# Substitutions in an antibody Fv against a helix-turn-helix transcriptional regulator

The target was a helix-turn-helix transcriptional regulator from Xanthomonadaceae: MSNSTPVPRGVVAARLRQARHLRGLSQREVGVRMGLDKDTASARISRYESESMTVSLESLFVLANALEVPPAYLVAGTSAMADAILCMEALSEKQQRDLATALASLTELTSEQRQDFIAKITSAGTEA

The starting Fv, with its heavy chain (HC) and light chain (LC) each numbered sequentially, was: VH: QVQLVQSGAEVKKPGASVKVSCETSGYTFTDYAISWVRQAPGHGLEWMGWIRARFGITNYAQKLQGRVTMTTDTSTSTAYMELRSLRSDDTAVYYCARMENESLALDYWGQGTLVTVSS VL: DIQMTQSPSSVSASVGDRVTITCRASQGIDNYLAWFQHKPGKAPKLLIYAADNLQSGVPSRFSGSGSGTDFTLTISSLQPEDFATYYCQQTDSAPFTFGQGTRLEIK

Predicted complex (target, then binder):
């Protein structure tokens, strides 16, 4: 790693695009929801998604609200982490705590044990 | 090969409900939304709404709000559209179509399902 | 709601003709505009997405242009299989409305 930490611009751009696709929104519609002028809304969002403009912290919160995702979604390092964050937001604090404990326990299993557990959970969801 | 296959034609009486299915194949079902579009005889295409299987997210046309319910079954990669309290002007061919993520265009369509509402 | 107005309502043309159909949005929609071909008894078929991108498998005689409020579909040399009804649709803001359609008939 260099002597300076690189700015992770690509993370916010990727998660913005992911959230926008999830919600079925045009770039212009996202910008309008943020309170941007109709004539410039698309350009601002396009620059965020192309990484030609950075998202300020204040703008990040406004953007998260426009996309109906938690702010943490927009800084998640992977697509799967973002989806997990969205699932967790729907849970009570107690449920979040219980699930976090369960996830921590999975890291202590063998690969076979983990695969068996995941298969059982996903089949219960489809059979229920 | 992306394919959308819809359930067969239905005849209903006013006040009844109809549920049309749209079975998909050839792509990852949870990656795209499914839009529903209808065409009444002698009329153009009318957008009804869309559903995304991931998290069950929906967007309904305001004029149908309260009468339409869209659902999915990810285990069978199938989308459903239910229209309640049917009226004669709901007689139409109902289409499902896959909604592309960037342009939001409808790139692949089902064959259509004729729903006839008559007394 | 965004209204989409197509013109003309119908066109009578011969094989080999150049045909132009226009679509006007009641407010700016950037490039969120698609064109469809619809034949009786068949599902609509996507021709153009994002105003000017040709869908895979669609003949190159079809092209789209425009942005903002005014859009055009062009068929450079009409073929017998092109007689159909054509629709534009905006995908900028829900409800994702269609134009009223343009019927293309053989002369």
């Amino acid at each position: 790693m260099s002597n300076s930490t690189p700015v992770p611009r690509g993370v916010v751009a990727a998660r913005l695009r992911q959230a926008r696709h999830l919600r079925g929104l045009s770039q212009r519609e996202v910008g309008v929801r943020m309170g941007l002028d109709k004539d410039t809304a698309s350009a601002r969002i396009s620059r965020y998604e192309s990484e030609s403009m950075t998202v300020s912290l204040e703008s990040l919160f406004v953007l998260a609200n426009a996309l109906e995702v938690p702010p943490a979604y927009l800084v998640a390092g992977t697509s799967a982490m973002a989806d997990a964050i969205l699932c967790m937001e729907a849970l009570s604090e107690k449920q979040q705590r219980d699930l976090a404990t369960a996830l921590a326990s999975l890291t202590e299993l063998t690969s076979e044990q983990r695969q068996d557990f995941i298969a059982k959970i996903t089949s219960a969801g489809t059979e229920a | 090969q992306v394919q959308l296959v819809q359930s067969g034609a239905e005849v209903k009486k006013p006040g009844a409900s109809v549920k049309v299915s749209c079975e998909t194949s050839g792509y990852t079902f949870t990656d795209y939304a499914i839009s529903w579009v209808r065409q009444a005889p002698g009329h153009g295409l009318e957008w009804m709404g869309w559903i995304r299987a991931r998290f069950g997210i929906t967007n309904y046309a305001q004029k149908l709000q309260g009468r339409v319910t869209m659902t999915t079954d990810t285990s069978t990669s199938t989308a459903y559209m239910e229209l309640r309290s049917l009226r004669s002007d709901d007689t139409a061919v109902y289409y499902c179509a896959r909604m592309e993520n960037e342009s939001l265009a409808l790139d692949y369509w089902g064959q259509g399902t004729l729903v006839t509402v008559s007394s | 709601d965004i209204q989409m107005t197509q013109s003309p309502s119908s066109v009578s043309a011969s094989v080999g003709d150049r045909v132009t159909i226009t679509c006007r949005a009641s407010q700016g929609i950037d490039n969120y505009l698609a064109w469809f071909q619809h034949k009786p008894g068949k599902a609509p078929k996507l021709l153009i997405y994002a105003a000017d991108n040709l869908q895979s498998g669609v003949p190159s005689r079809f092209s789209g242009s425009g942005s903002g409020t005014d859009f055009t579909l062009t068929i450079s040399s009409l073929q017998p299989e092109d007689f159909a009804t054509y629709y534009c649709q905006q995908t900028d803001s829900a409800p994702f409305t269609f134009g009223q359609g343009t019927r293309l008939e053989i002369k």

All structures and binding outcomes described here came from a predictive model, and none was measured.

## Candidate 1: HC L104T

HC L104, in CDR-H3, rested against G24 and L25 in a loop of the target. Replacing it with threonine sharply decreased predicted affinity, and no reliable binding pose emerged. Threonine is shorter and more polar, so it probably covered this loop less well. The starting design remained the parent sequence, the base for the next candidate.

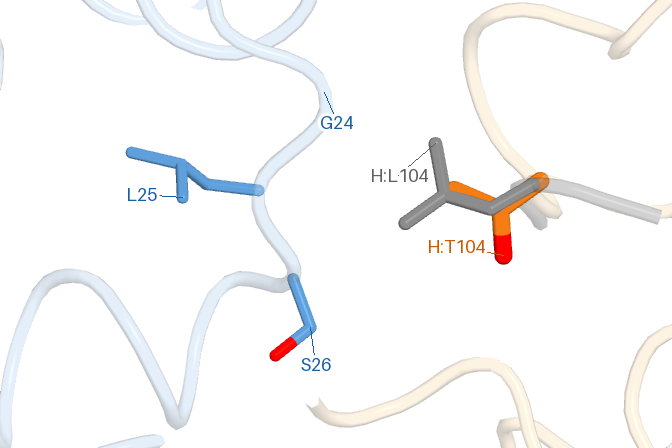
HC L104T is overlaid on the parent pose near target G24, L25 and S26, with the old side chain in gray, the new one in orange and the target residues in blue. The close-ups each come from a single predicted structure, whose polar contacts are dashed; the text follows the consensus of the predictions, so the two can differ.

## Candidate 2: HC W50Q and HC N101L

HC W50 in CDR-H2 lay against target R23 and G24, while HC N101 in CDR-H3 touched target H21. With glutamine and leucine in their places, predicted affinity decreased, and the pair was dropped.

The pose shifted: HC Q50 hydrogen-bonded to target H21, which HC L101 only grazed. HC R52 traded its hydrogen bonds to the target backbone for a salt bridge with target D83, and HC E102 lost its salt bridge to target R17. Removing the broad tryptophan ring may have let the Fv slide, though either substitution could have contributed.

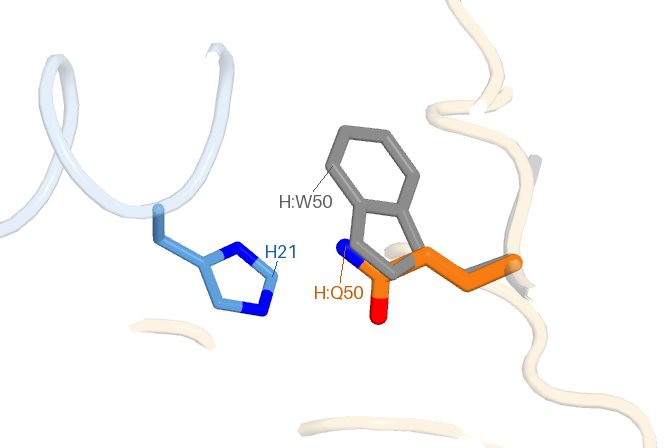
HC W50Q is shown beside target H21, with the parent overlaid on the new pose.

## Candidate 3: HC E102Y

HC E102 in CDR-H3 formed salt bridges with R17 and R20 on a target helix. It also touched and hydrogen-bonded to target H21, and sat near the like charge of target E49. Tyrosine here brought a large decrease in predicted affinity and was not kept. The complex could not be modelled with confidence, plausibly because a bulky neutral ring cannot balance the arginines' charge.

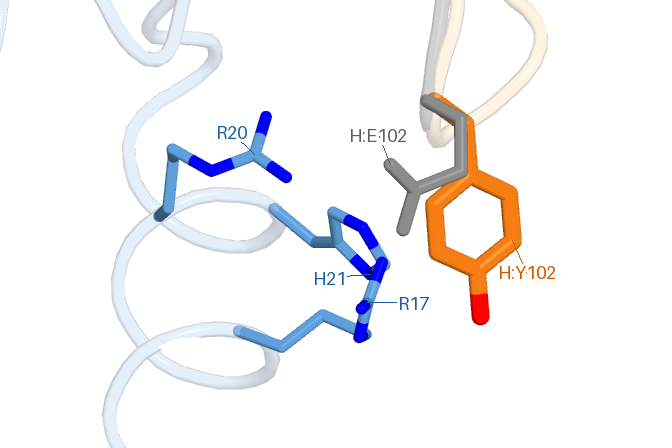
HC E102Y is overlaid on the parent pose near target R17, R20 and H21.

## Candidate 4: LC Y32W and LC D92Y

LC Y32 in CDR-L1 leaned on target S26 and hydrogen-bonded to the backbone of target Q27. LC D92 in CDR-L3 made hydrogen bonds to target S26 and a salt bridge with target R28. When both were enlarged, predicted affinity fell far below that of the parent sequence, which stayed in place. No dependable pose remained. Lost charge pairing, crowding or both may have been responsible.

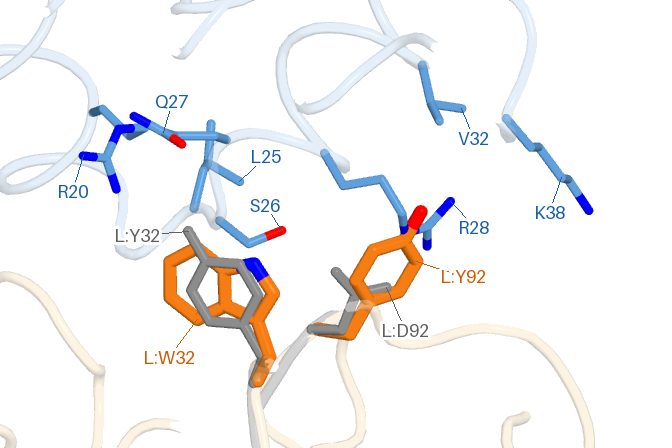
LC D92Y and LC Y32W are overlaid on the parent pose among target R20, L25, S26, Q27, R28, V32 and K38.

## Candidate 5: HC F55D and HC L104N

HC F55 in CDR-H2 nestled among target L22, D83, L86 and C87, and HC L104 covered target G24 and L25. Making both polar decreased predicted affinity steeply, so neither change was retained. The pose was uncertain, but aspartate seems a poor match for a mostly nonpolar patch that already holds an acid. Asparagine may have shared threonine's shortcomings at HC 104.

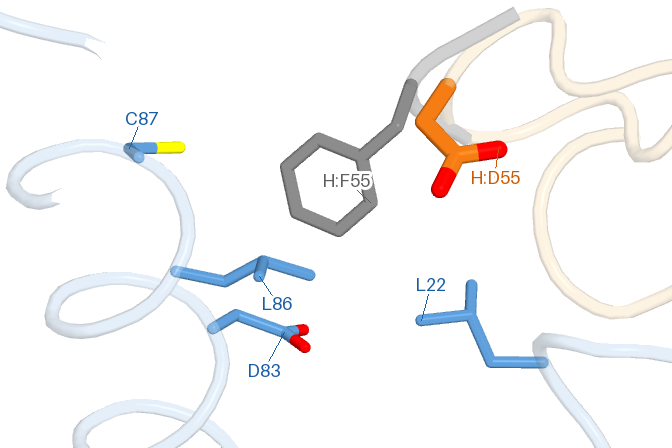
HC F55D is overlaid on the parent pose near target L22, D83, L86 and C87.

## Candidate 6: LC D30S and LC D92H

This candidate replaced LC D30 in CDR-L1, which hydrogen-bonded to target S42, and LC D92, the partner of target S26 and R28. Predicted affinity dropped greatly, and the parent sequence stood. The Fv had no clear placement. As in candidate 4, the acid facing target R28 was gone, a possible common cause that was never tested alone.

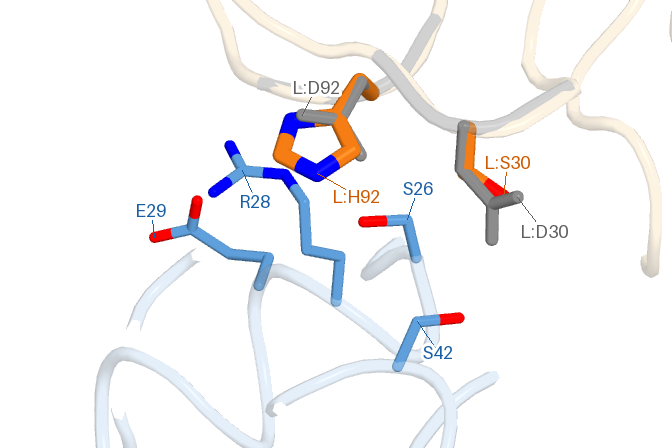
LC D92H and LC D30S are overlaid on the parent pose near target S26, R28, E29 and S42.

## Candidate 7: HC L104T and LC D30K

Threonine again replaced the leucine over target G24 and L25, now with lysine replacing the aspartate bonded to target S42. The result was a large decrease in predicted affinity, and the candidate was set aside without a trustworthy pose. Because HC L104T alone had already been very damaging, this revealed little about the lysine.

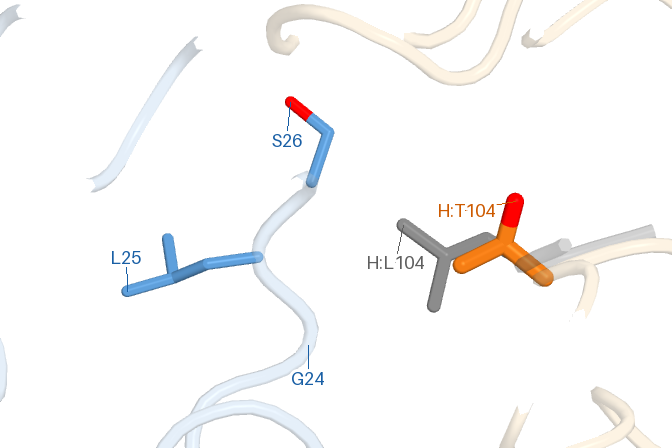
HC L104T is overlaid on the parent pose beside target G24, L25 and S26.

## Candidate 8: HC R52Y and LC G28W

HC R52 in CDR-H2 hydrogen-bonded to the backbone of target H21 and L22 and lay against L22. LC G28 in CDR-L1 only brushed target R28. Aromatic residues at both sites cut predicted affinity severely and were discarded. No convincing complex formed. Arginine suits the exposed carbonyls near a helix end, a role tyrosine probably could not fill, although the added tryptophan may also have disturbed its own loop.

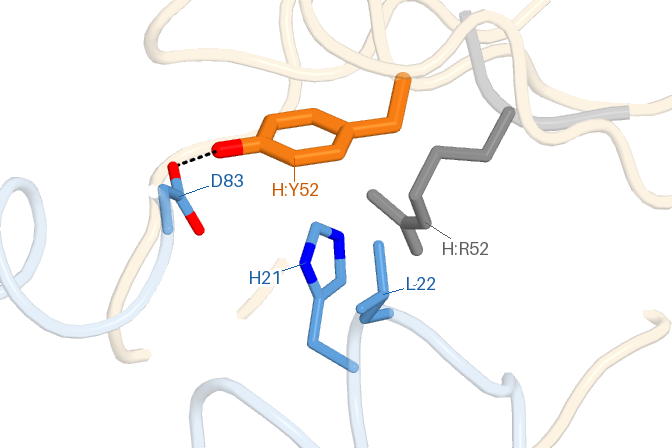
HC R52Y is shown with target H21, L22 and D83.

## Candidate 9: HC W50S

Here the tryptophan lying on target R23 and G24 was changed alone. Predicted affinity decreased sharply, so the parent sequence kept HC W50. The new contacts could not be assigned reliably. Together with candidate 2, the result suggested that this position benefits from a broad packing surface, which serine lacks.

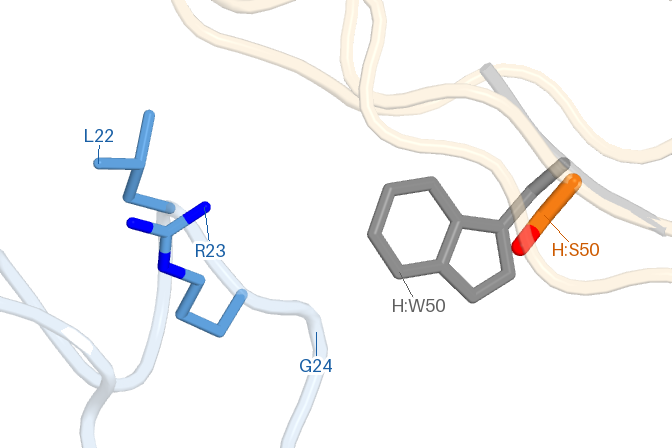
HC W50S is overlaid on the parent pose near target L22, R23 and G24.

## Candidate 10: HC R52K and HC F55D

Both substitutions fell in CDR-H2, where HC R52 held the backbone of target H21 and L22, and HC F55 covered the patch around target L22 and L86. A steep decrease in predicted affinity followed, and neither was carried forward. The pose was unresolved. Lysine keeps the charge but lacks arginine's flat array of hydrogen-bond donors, yet the aspartate alone might explain the loss.

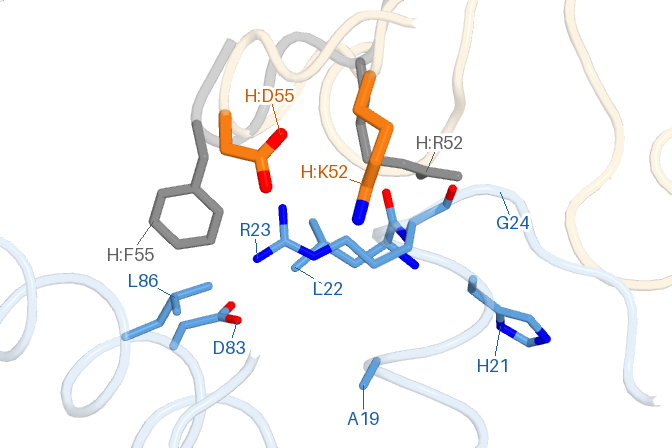
HC R52K and HC F55D are overlaid on the parent pose among target A19, H21, L22, R23, G24, D83 and L86.

## Candidate 11: HC R52D and LC Y32G

One substitution reversed the charge facing target H21 and L22, and the other removed the side chain that met target S26 and Q27. Predicted affinity was far lower, leaving the parent sequence unchanged. No credible pose was found. Aspartate's side chain cannot normally donate hydrogen bonds to carbonyls and glycine offers little packing, so either could have hurt.

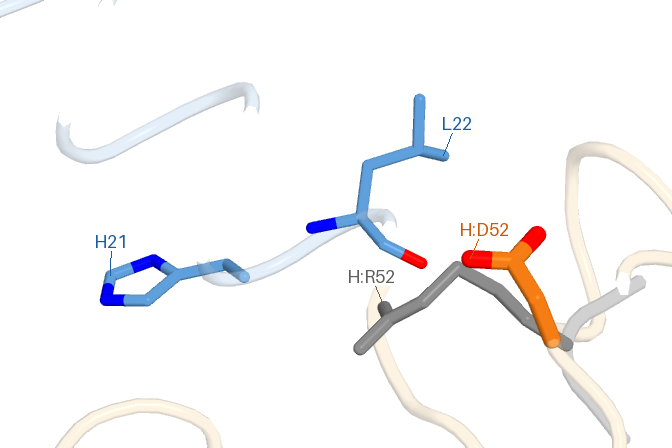
HC R52D is overlaid on the parent pose near target H21 and L22.

## Candidate 12: HC I57F and HC E102R

HC I57 in CDR-H2 touched target L22 and R23, while HC E102 paired with target R17 and R20. Phenylalanine and arginine at these sites greatly decreased predicted affinity and were not adopted. The binding mode was uncertain. Repulsion from the target arginines was a likely cause, consistent with candidate 3, and the effect of phenylalanine could not be separated.

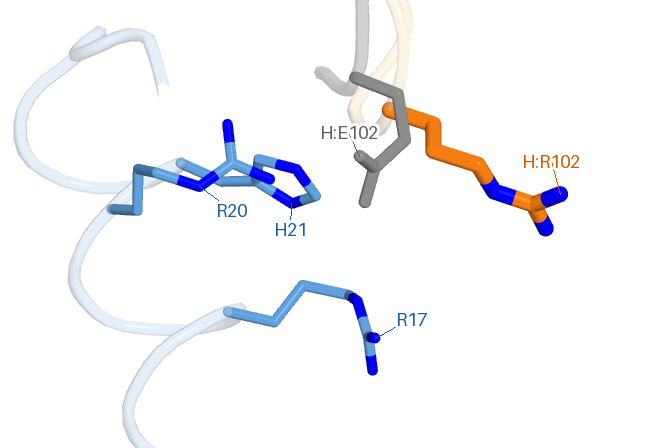
HC E102R is shown with target R17, R20 and H21.

## Candidate 13: HC E102D

The glutamate engaging target R17, R20 and H21 was shortened by a methylene group. Predicted affinity increased, and this candidate became the parent sequence.

HC D102 kept the salt bridges to target R17 and R20 and the hydrogen bond to target H21, but no longer packed against that histidine. It remained near target E49. With nothing gained, the contacts did not explain the increase. A shorter acid might hold its charge in place at a smaller cost in flexibility.

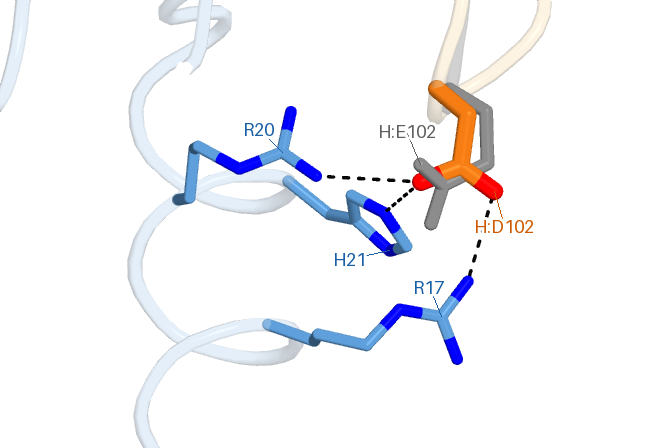
HC E102D is shown with target R17, R20 and H21.

## Candidate 14: HC I57L and LC D52S

In the new parent sequence, HC I57 rested on target L22, while LC D52 in CDR-L2 made no lasting contact with the target. Changing them to leucine and serine increased predicted affinity, and both were kept.

HC L57 still touched target L22, and LC S52 still had no consistent partner, so the contacts offered no explanation. Leucine may have fitted a little better, or removing a peripheral charge may have helped. Neither substitution was tested alone.

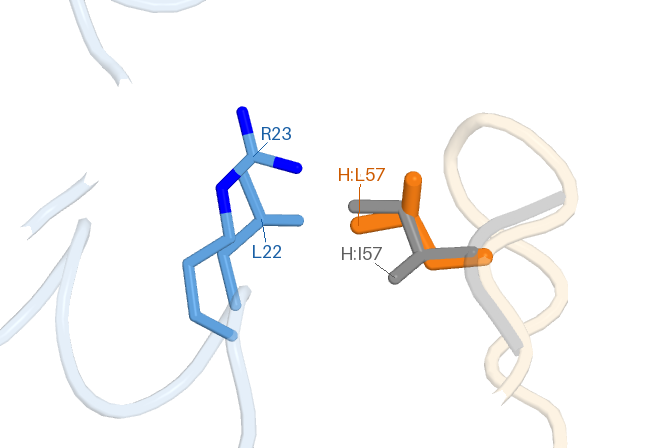
HC I57L is shown with target L22 and R23.

## The resulting design: HC E102D, HC I57L and LC D52S

Candidate 14 was the best design overall: VH: QVQLVQSGAEVKKPGASVKVSCETSGYTFTDYAISWVRQAPGHGLEWMGWIRARFGLTNYAQKLQGRVTMTTDTSTSTAYMELRSLRSDDTAVYYCARMENDSLALDYWGQGTLVTVSS VL: DIQMTQSPSSVSASVGDRVTITCRASQGIDNYLAWFQHKPGKAPKLLIYAASNLQSGVPSRFSGSGSGTDFTLTISSLQPEDFATYYCQQTDSAPFTFGQGTRLEIK

Its predicted affinity was far above that of the starting Fv, although confidence in the modelled interface was only moderate. Most starting contacts persisted. In this final model, HC D102 kept its salt bridge with target R20 but not the one with target R17.

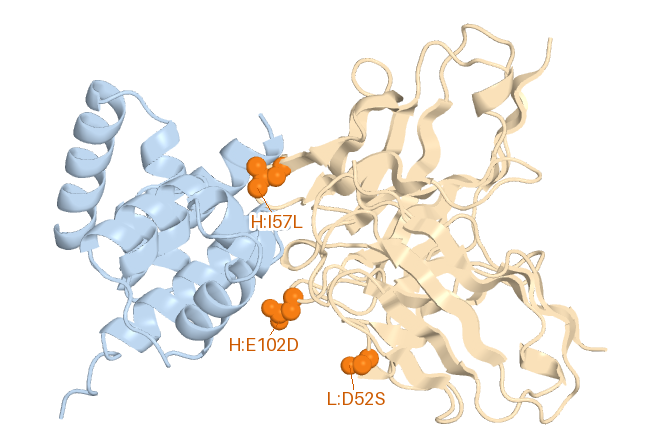
The whole final complex is shown with the target in pale blue, the binder in pale orange and the side chains of HC E102D, HC I57L and LC D52S as orange spheres.

## What this target wants from a binder

The predictions favored an acid at HC 102, facing target R17, R20 and H21, with aspartate ahead of glutamate. They also favored substantial nonpolar side chains over target R23 to L25: tryptophan at HC 50 and leucine at HC 104. Single substitutions supported each of these preferences.

The evidence elsewhere came from paired changes and was less certain. It pointed to arginine at HC 52 for the target backbone, phenylalanine at HC 55 for the patch around target L22 and L86, and an aliphatic residue at HC 57. On the light chain, it supported keeping Y32 against target S26 and Q27, and D92 against target S26 and R28.

The predictions argued against an aromatic or positive residue at HC 102, smaller polar residues at the packing positions and, more tentatively, removing the acid at LC 92. The candidates that gained predicted affinity preserved the chemistry of each contacting side chain and adjusted only its length or branching.